# Mutating a nanobody against a phosphopantetheine-binding protein

The target is a phosphopantetheine-binding protein from *Micromonospora zamorensis*, possibly a single domain of it. All structures and binding effects here are computed, not measured.

Target: MSEVVAEAALRAHVLEQLVQIWREVLKVEDVAVEETLPDLGARSILIVELAVRIKDRLGADVPLEEFLAASSLREFAGTVASLRDGTARP

Starting nanobody: EVQLVESGGGLVQPGGSLRLSCVGSGRTLSKSIVGWYRQAPGQEPEFLARIFSSGSTTYADSVKGRFTISRDLAKSTVYLQMDYLKPEDTAVYYCNAFNPASFRRAWGQGTQVTVSS

This is the structural model for those sequences.
Amino acid sequence: MSEVVAEAALRAHVLEQLVQIWREVLKVEDVAVEETLPDLGARSILIVELAVRIKDRLGADVPLEEFLAASSLREFAGTVASLRDGTARP
Amino acid sequence: EVQLVESGGGLVQPGGSLRLSCVGSGRTLSKSIVGWYRQAPGQEPEFLARIFSSGSTTYADSVKGRFTISRDLAKSTVYLQMDYLKPEDTAVYYCNAFNPASFRRAWGQGTQVTVSS
Repeated sequence: MSEVVAEAALRAHVLEQLVQIWREVLKVEDVAVEETLPDLGARSILIVELAVRIKDRLGADVPLEEFLAASSLREFAGTVASLRDGTARP
Repeated sequence: EVQLVESGGGLVQPGGSLRLSCVGSGRTLSKSIVGWYRQAPGQEPEFLARIFSSGSTTYADSVKGRFTISRDLAKSTVYLQMDYLKPEDTAVYYCNAFNPASFRRAWGQGTQVTVSS
């Protein structure tokens, strides 16, 4: 599998998991992946709960400020995926 | 596409300090997650420090308290300040830029750091 295809699959898997986490924590059915995380309801104390679940399920320890910095849930999935690569090589 | 060039490596005595620079060209680093890694001969690359697009930083436990990552976006540069250096810090140091929107990654060519009395 090419590196491009493998990376796309990882991003898609991470995004699917984030959508499930959003549905569970925020009690919403529709998660628009192109919206910002605050627009999807990630505010205040809920950011902490989202971060805990992301660490638990995806092994990614994301600084809380990143929840406000990402331009979309899709972009945030890229950030999360990048943190799961423990064997990055030059 | 961004291209990265590391500099600032060299020979330093134990207990000394160095500041590495990672200069990006072709696009700004403001949308990238930039990390520093090192690799000693015969070893796997080791993550050291990361600065996110928000400015938040994270560090590997092995360097926490001794290394500091920072950036100057106007100069398209990310720095690694390394204090109280030890012989075990001897390695080639690389920077890496990852754009989470495009899923693109770029590596620099590396800069040698040697800590020896």

Numbering is sequential along each chain, with no antibody scheme applied.

The nanobody's CDR2 lays F52 across target P63, E66, T79 and L83, while its S54 and S56 hydrogen-bond to target E66 and E65, respectively. CDR1 places I33 on target T79, and CDR3 covers a helical surface that includes target E7, R11, E75, G78 and S82. Framework residues, including P45 and W107, meet the target's C-terminal loop.

Each trial mutates the incumbent, the best design so far, and is compared with it.

## Trial 1: F98D

F98D in CDR3 gives a much poorer predicted binder. The phenylalanine rests on target G78 and S82, whereas the variant has no reliable pose. These small residues probably leave a shallow surface that suits a flat ring and offers no countercharge to aspartate.

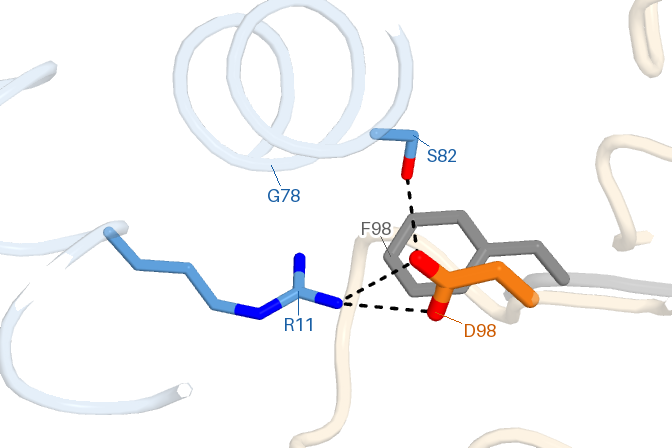
F98D near target R11, G78 and S82, with the old side chain gray, the new one orange and target residues blue. Here and below, any dashes link polar atoms that lie close in one sampled model; the text goes by what most predictions agree on, which may be fewer bonds.

## Trial 2: S102T

S102T in CDR3 leaves predicted binding about the same. Serine has no steady contact, and threonine only grazes target R11, so the added methyl seems to have little to do. The starting design remains the incumbent.

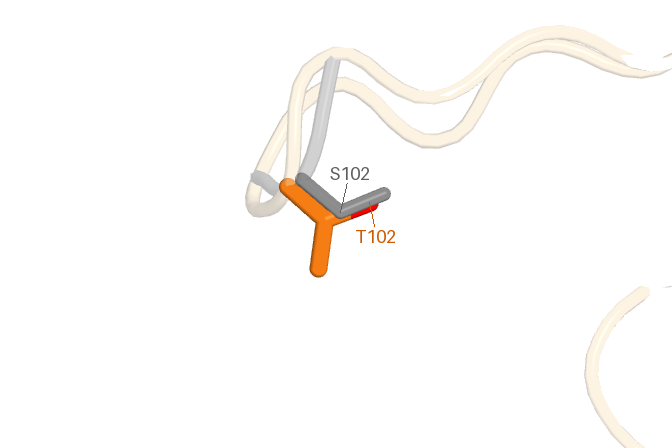
S102T, with no target residue close enough to draw.

## Trial 3: S54E

S54E in CDR2 is expected to hurt badly. The serine hydrogen-bonds to target E66, including through backbone, and the variant cannot be placed with confidence. Glutamate removes the hydroxyl and plausibly brings repulsion from target E65 and E66.

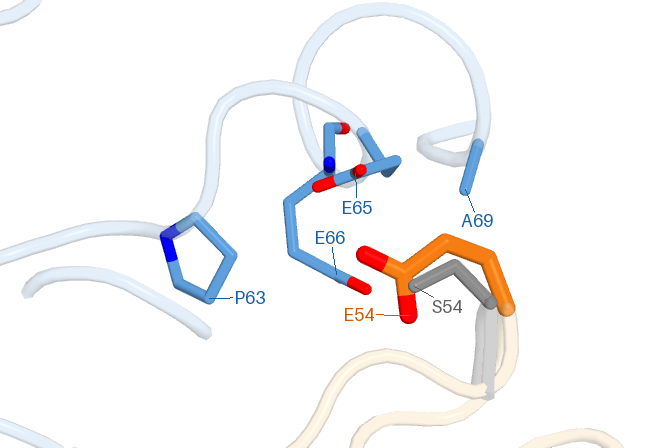
S54E laid onto the incumbent's pose, near target P63, E65, E66 and A69.

## Trial 4: S53D

With S53D in CDR2, the modelled interface deteriorates sharply. Serine only brushes target E66 and A69, yet no dependable pose survives its replacement. With so little contact to lose, the likelier cause is a new negative charge beside an acidic surface.

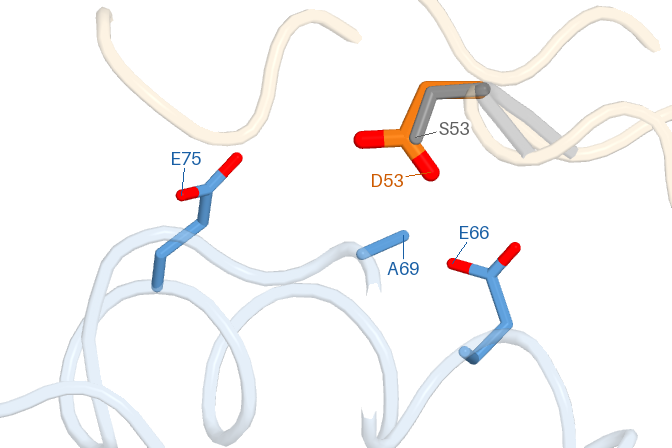
S53D laid onto the incumbent's pose, near target E66, A69 and E75.

## Trial 5: F98I

F98I is predicted to diminish binding greatly. The ring over target G78 and S82 is gone, and the pose becomes uncertain. Since isoleucine fares badly as aspartate does, hydrophobicity alone seems insufficient, and the ring's breadth and flatness may be what counts.

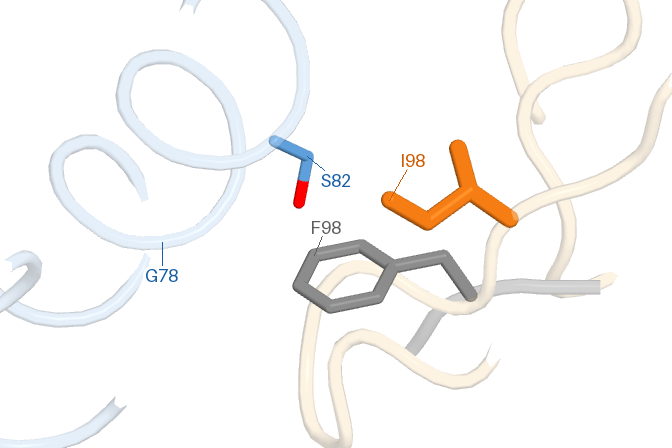
F98I near target G78 and S82.

## Trial 6: S54D/T58A

The CDR2 pair S54D/T58A makes a far poorer predicted binder. Beforehand, S54 hydrogen-bonds to target E66 and T58 skims target P63; afterwards, the complex has no trustworthy arrangement. Charge repulsion would fit the S54E result, but the two mutations cannot be separated here.

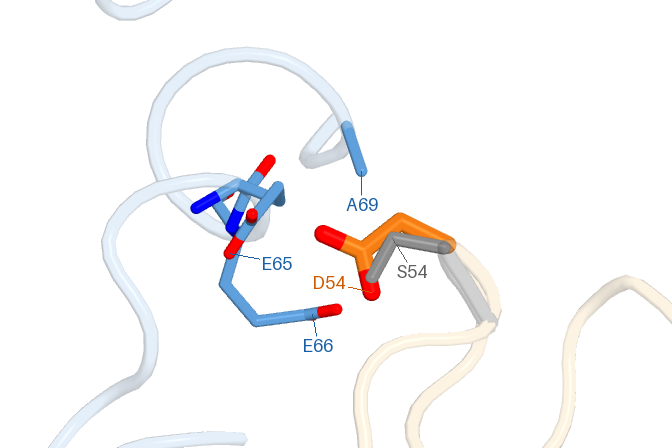
S54D laid onto the incumbent's pose, near target E65, E66 and A69.

## Trial 7: F103E

F103E in CDR3 makes no appreciable difference to predicted binding. Phenylalanine contacts target E7, R11, G78 and A81, while glutamate keeps only R11, forming a salt bridge with it. Binder R105 also pairs with target E7, and the framework gains contacts with target G86 and T87. However, binder F52 and P100 lose target T79, and P100 also loses G78. The gains and losses appear to cancel, and the incumbent stays.

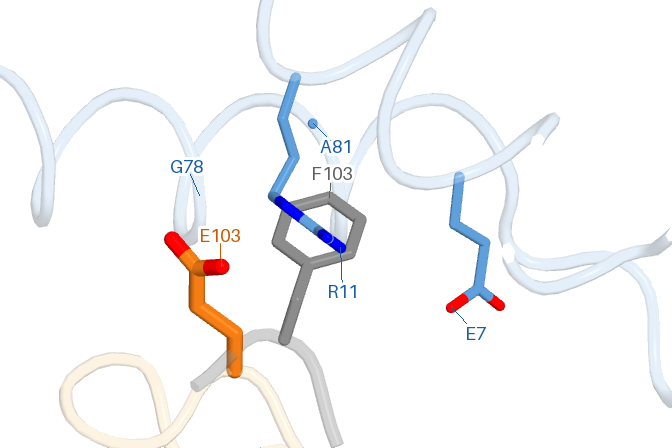
F103E near target E7, R11, G78 and A81.

## Trial 8: F52N

The modelled interface deteriorates severely with F52N in CDR2. Phenylalanine spans target P63, E66, T79 and L83, and the variant finds no convincing pose. A small polar amide probably cannot cover this largely nonpolar patch.

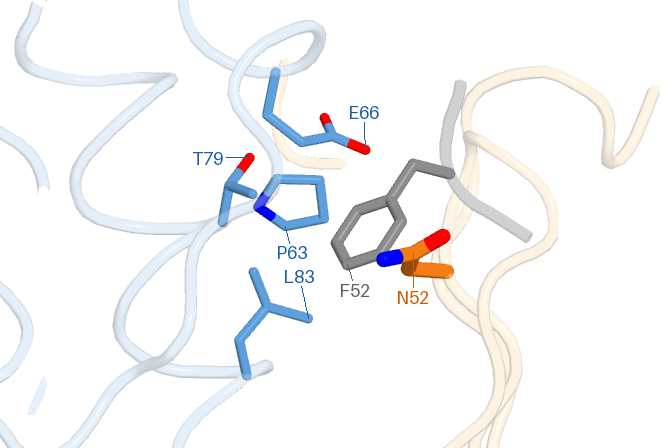
F52N near target P63, E66, T79 and L83.

## Trial 9: I33V

I33V in CDR1 is expected to hurt. Isoleucine leans on target T79, and with valine the placement is uncertain. Valine keeps the branched, hydrophobic character but is a carbon shorter, which suggests that reach matters here.

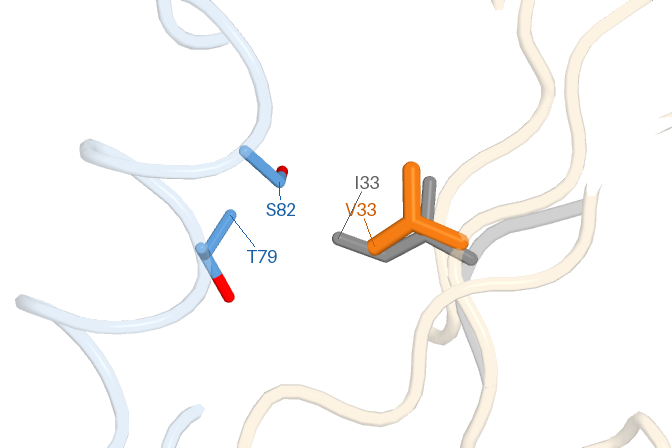
I33V near target T79 and S82.

## Trial 10: A101F

A101F in CDR3 is predicted to diminish binding sharply. Alanine sits against target E75, while the phenylalanine variant has no reliable pose. The loop may lie too close to the target helix to accommodate a ring.

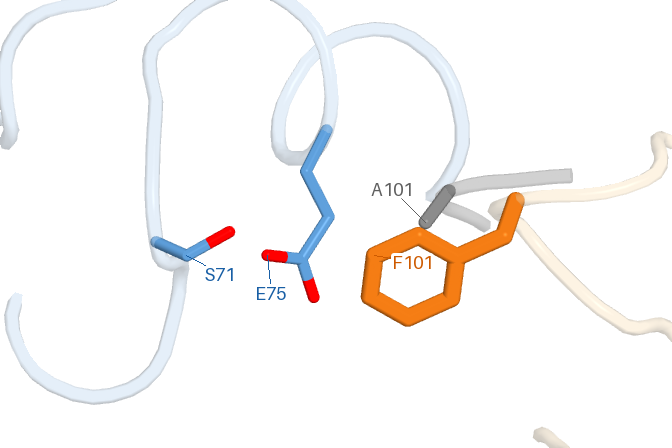
A101F near target S71 and E75.

## Trial 11: S54W

S54W yields a much poorer predicted binder. No credible pose replaces the one in which serine hydrogen-bonds to target E66. Tryptophan is uncharged, so repulsion cannot explain every loss at this position. All the replacements tried are larger and lack the hydroxyl, pointing to a need for a small hydrogen-bond donor.

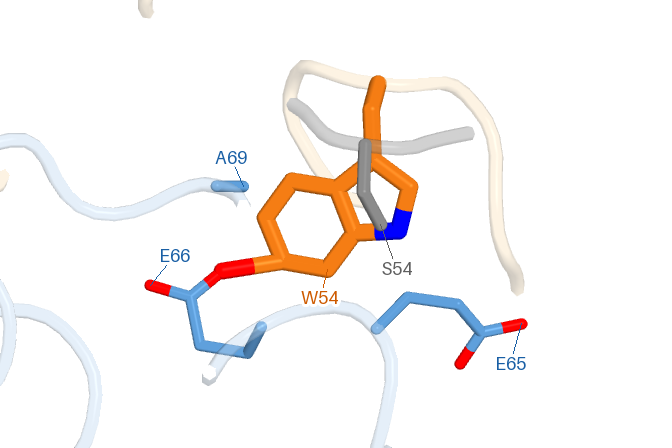
S54W near target E65, E66 and A69.

## Trial 12: R50D

R50D in CDR2 is expected to hurt considerably. Arginine lies against target L83, and the variant cannot be positioned confidently. Aspartate lacks the long aliphatic stem that can cover a leucine, and it also reverses the charge; either could matter.

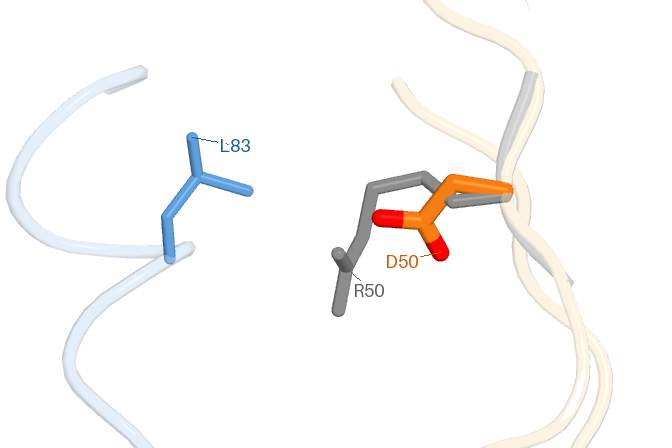
R50D laid onto the incumbent's pose, near target L83.

## Trial 13: T58Q/S102T

With T58Q/S102T, the modelled interface improves. Where T58 only skims target P63, Q58 settles against it and hydrogen-bonds to the backbone of target D61. T102 grazes target R11, and binder W107 loses its hydrogen bond to the target R89 backbone.

Because S102T alone is neutral, the longer reach of the glutamine amide is the likely source of the gain, although T58Q is not tried alone. Both mutations enter the incumbent.

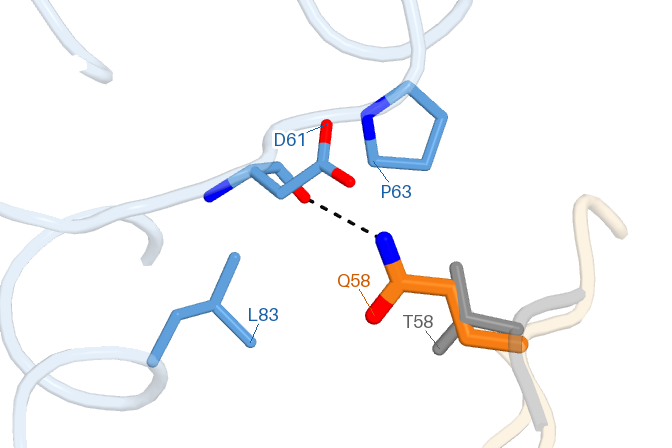
T58Q near target D61, P63 and L83.

## Trial 14: T102W

Predicted binding is essentially unchanged by T102W. Tryptophan, like threonine, only brushes target R11, suggesting that this side chain points mostly away. Elsewhere, binder Y37 meets target A88, binder R105 pairs with target E7, and binder W107 regains its hydrogen bond, all without net benefit. The incumbent keeps T102.

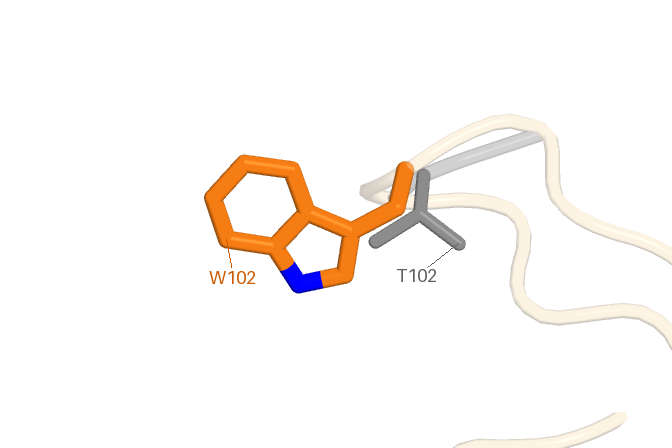
T102W, with no target residue near enough to show.

## Trial 15: S53G

S53G is expected neither to help nor to hurt. Serine's faint contact with target E66 and A69 shrinks to E66 alone. The hydroxyl appears dispensable, supporting the idea that S53D suffers from what it adds. The mutation is not kept.

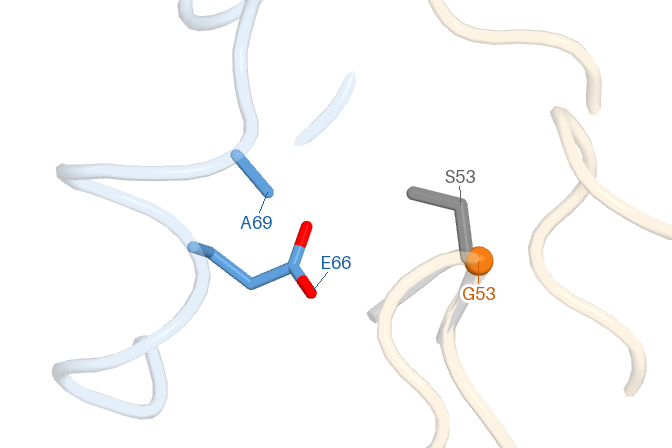
S53G near target E66 and A69.

## Trial 16: R50P

R50P is a far poorer predicted binder. The arginine that covers target L83 is gone, and the pose is again uncertain. Proline may distort the strand, but it also shares with aspartate the loss of length and positive charge, which could explain both results.

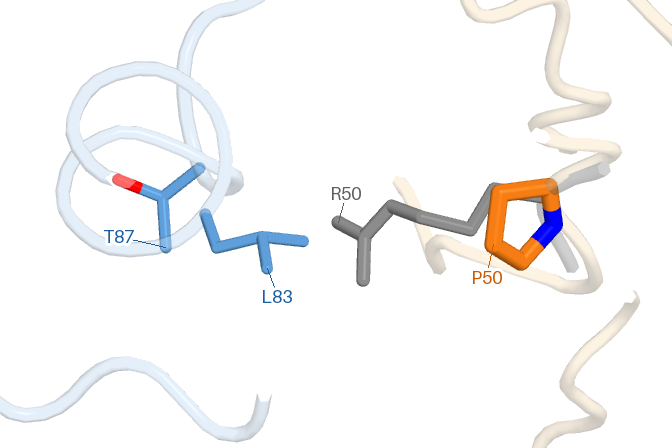
R50P near target L83 and T87.

## Trial 17: F103L

F103L is predicted to boost binding. Leucine keeps target E7 and R11, gives up G78 and A81, and picks up A8, so its branched shape may fit the N-terminal helix better. Binder F98 loses target G78, while binder R105 forms a salt bridge with target E7. That bridge also appears in the neutral F103E and T102W trials, so it is unlikely to explain the gain alone. L103 joins the incumbent.

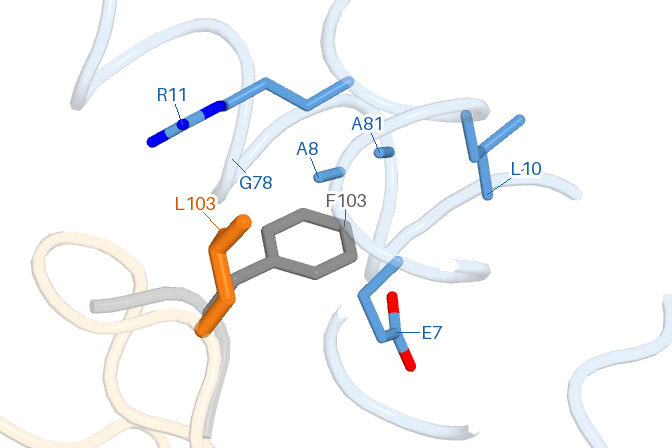
F103L near target E7, A8, L10, R11, G78 and A81.

## Trial 18: S53L

S53L gives a better predicted binder. Like serine, leucine only brushes target E66 and A69, now adding a faint contact with E75. Binder P100 and A101 gain backbone hydrogen bonds to target R11, while binder Q58 loses its packing against target P63. Leucine's own contacts do not explain the gain, which may come from a shift in how the loops sit. The mutation is carried forward.

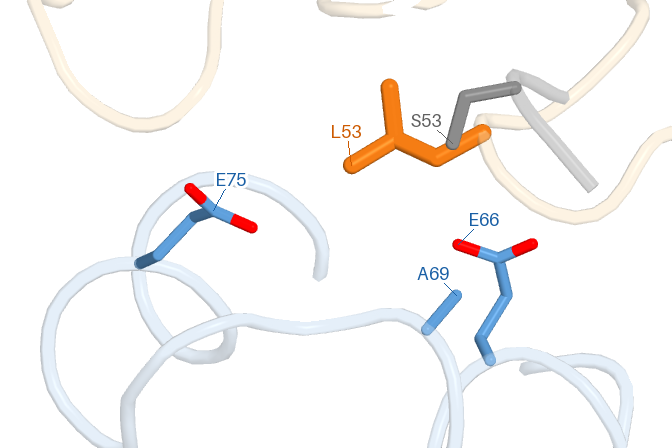
S53L near target E66, A69 and E75.

## The resulting design

The best design overall is S53L/T58Q/S102T/F103L, a far better predicted binder than the start, with a confidently modelled interface.

Final nanobody: EVQLVESGGGLVQPGGSLRLSCVGSGRTLSKSIVGWYRQAPGQEPEFLARIFLSGSTQYADSVKGRFTISRDLAKSTVYLQMDYLKPEDTAVYYCNAFNPATLRRAWGQGTQVTVSS

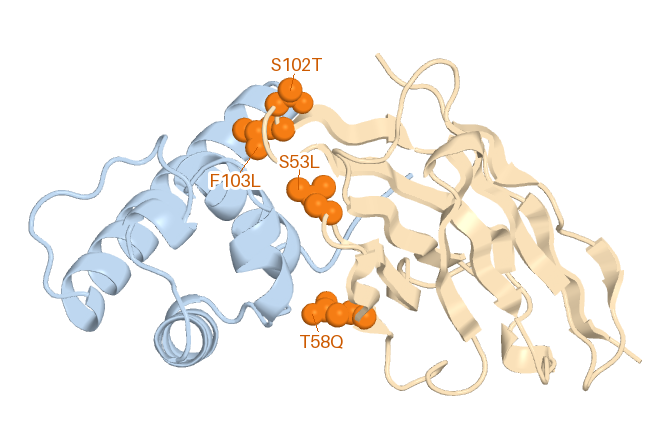
The final complex, with the target pale blue, the binder pale orange and side chains that differ from the start as orange spheres.

## What this target wants from a binder

The predictions favor nonpolar cover over target P63, T79, S82 and L83. On the binder, that means aromatic rings at 52 and 98, the reach of isoleucine at 33, and the long arginine at 50. Framework Y37, P45, Y94 and W107 extend this cover to target A88 through P90, though none is mutated here.

Along the target's acidic edge, the models favor a small hydroxyl at binder 54 for target E66, alongside binder S56 for target E65. They also favor leucine at binder 53 and, probably, glutamine at 58 to reach the target D61 backbone. In CDR3, they prefer a small residue at 101 and leucine at 103 against target E7, A8 and R11, with binder R105 pairing with target E7 and D85. Binder position 102 tolerates both small and large side chains.

The predictions argue against acidic residues at binder 50, 53, 54 and 98, proline at 50, bulky rings at 54 and 101, and smaller side chains at 33, 52 and 98.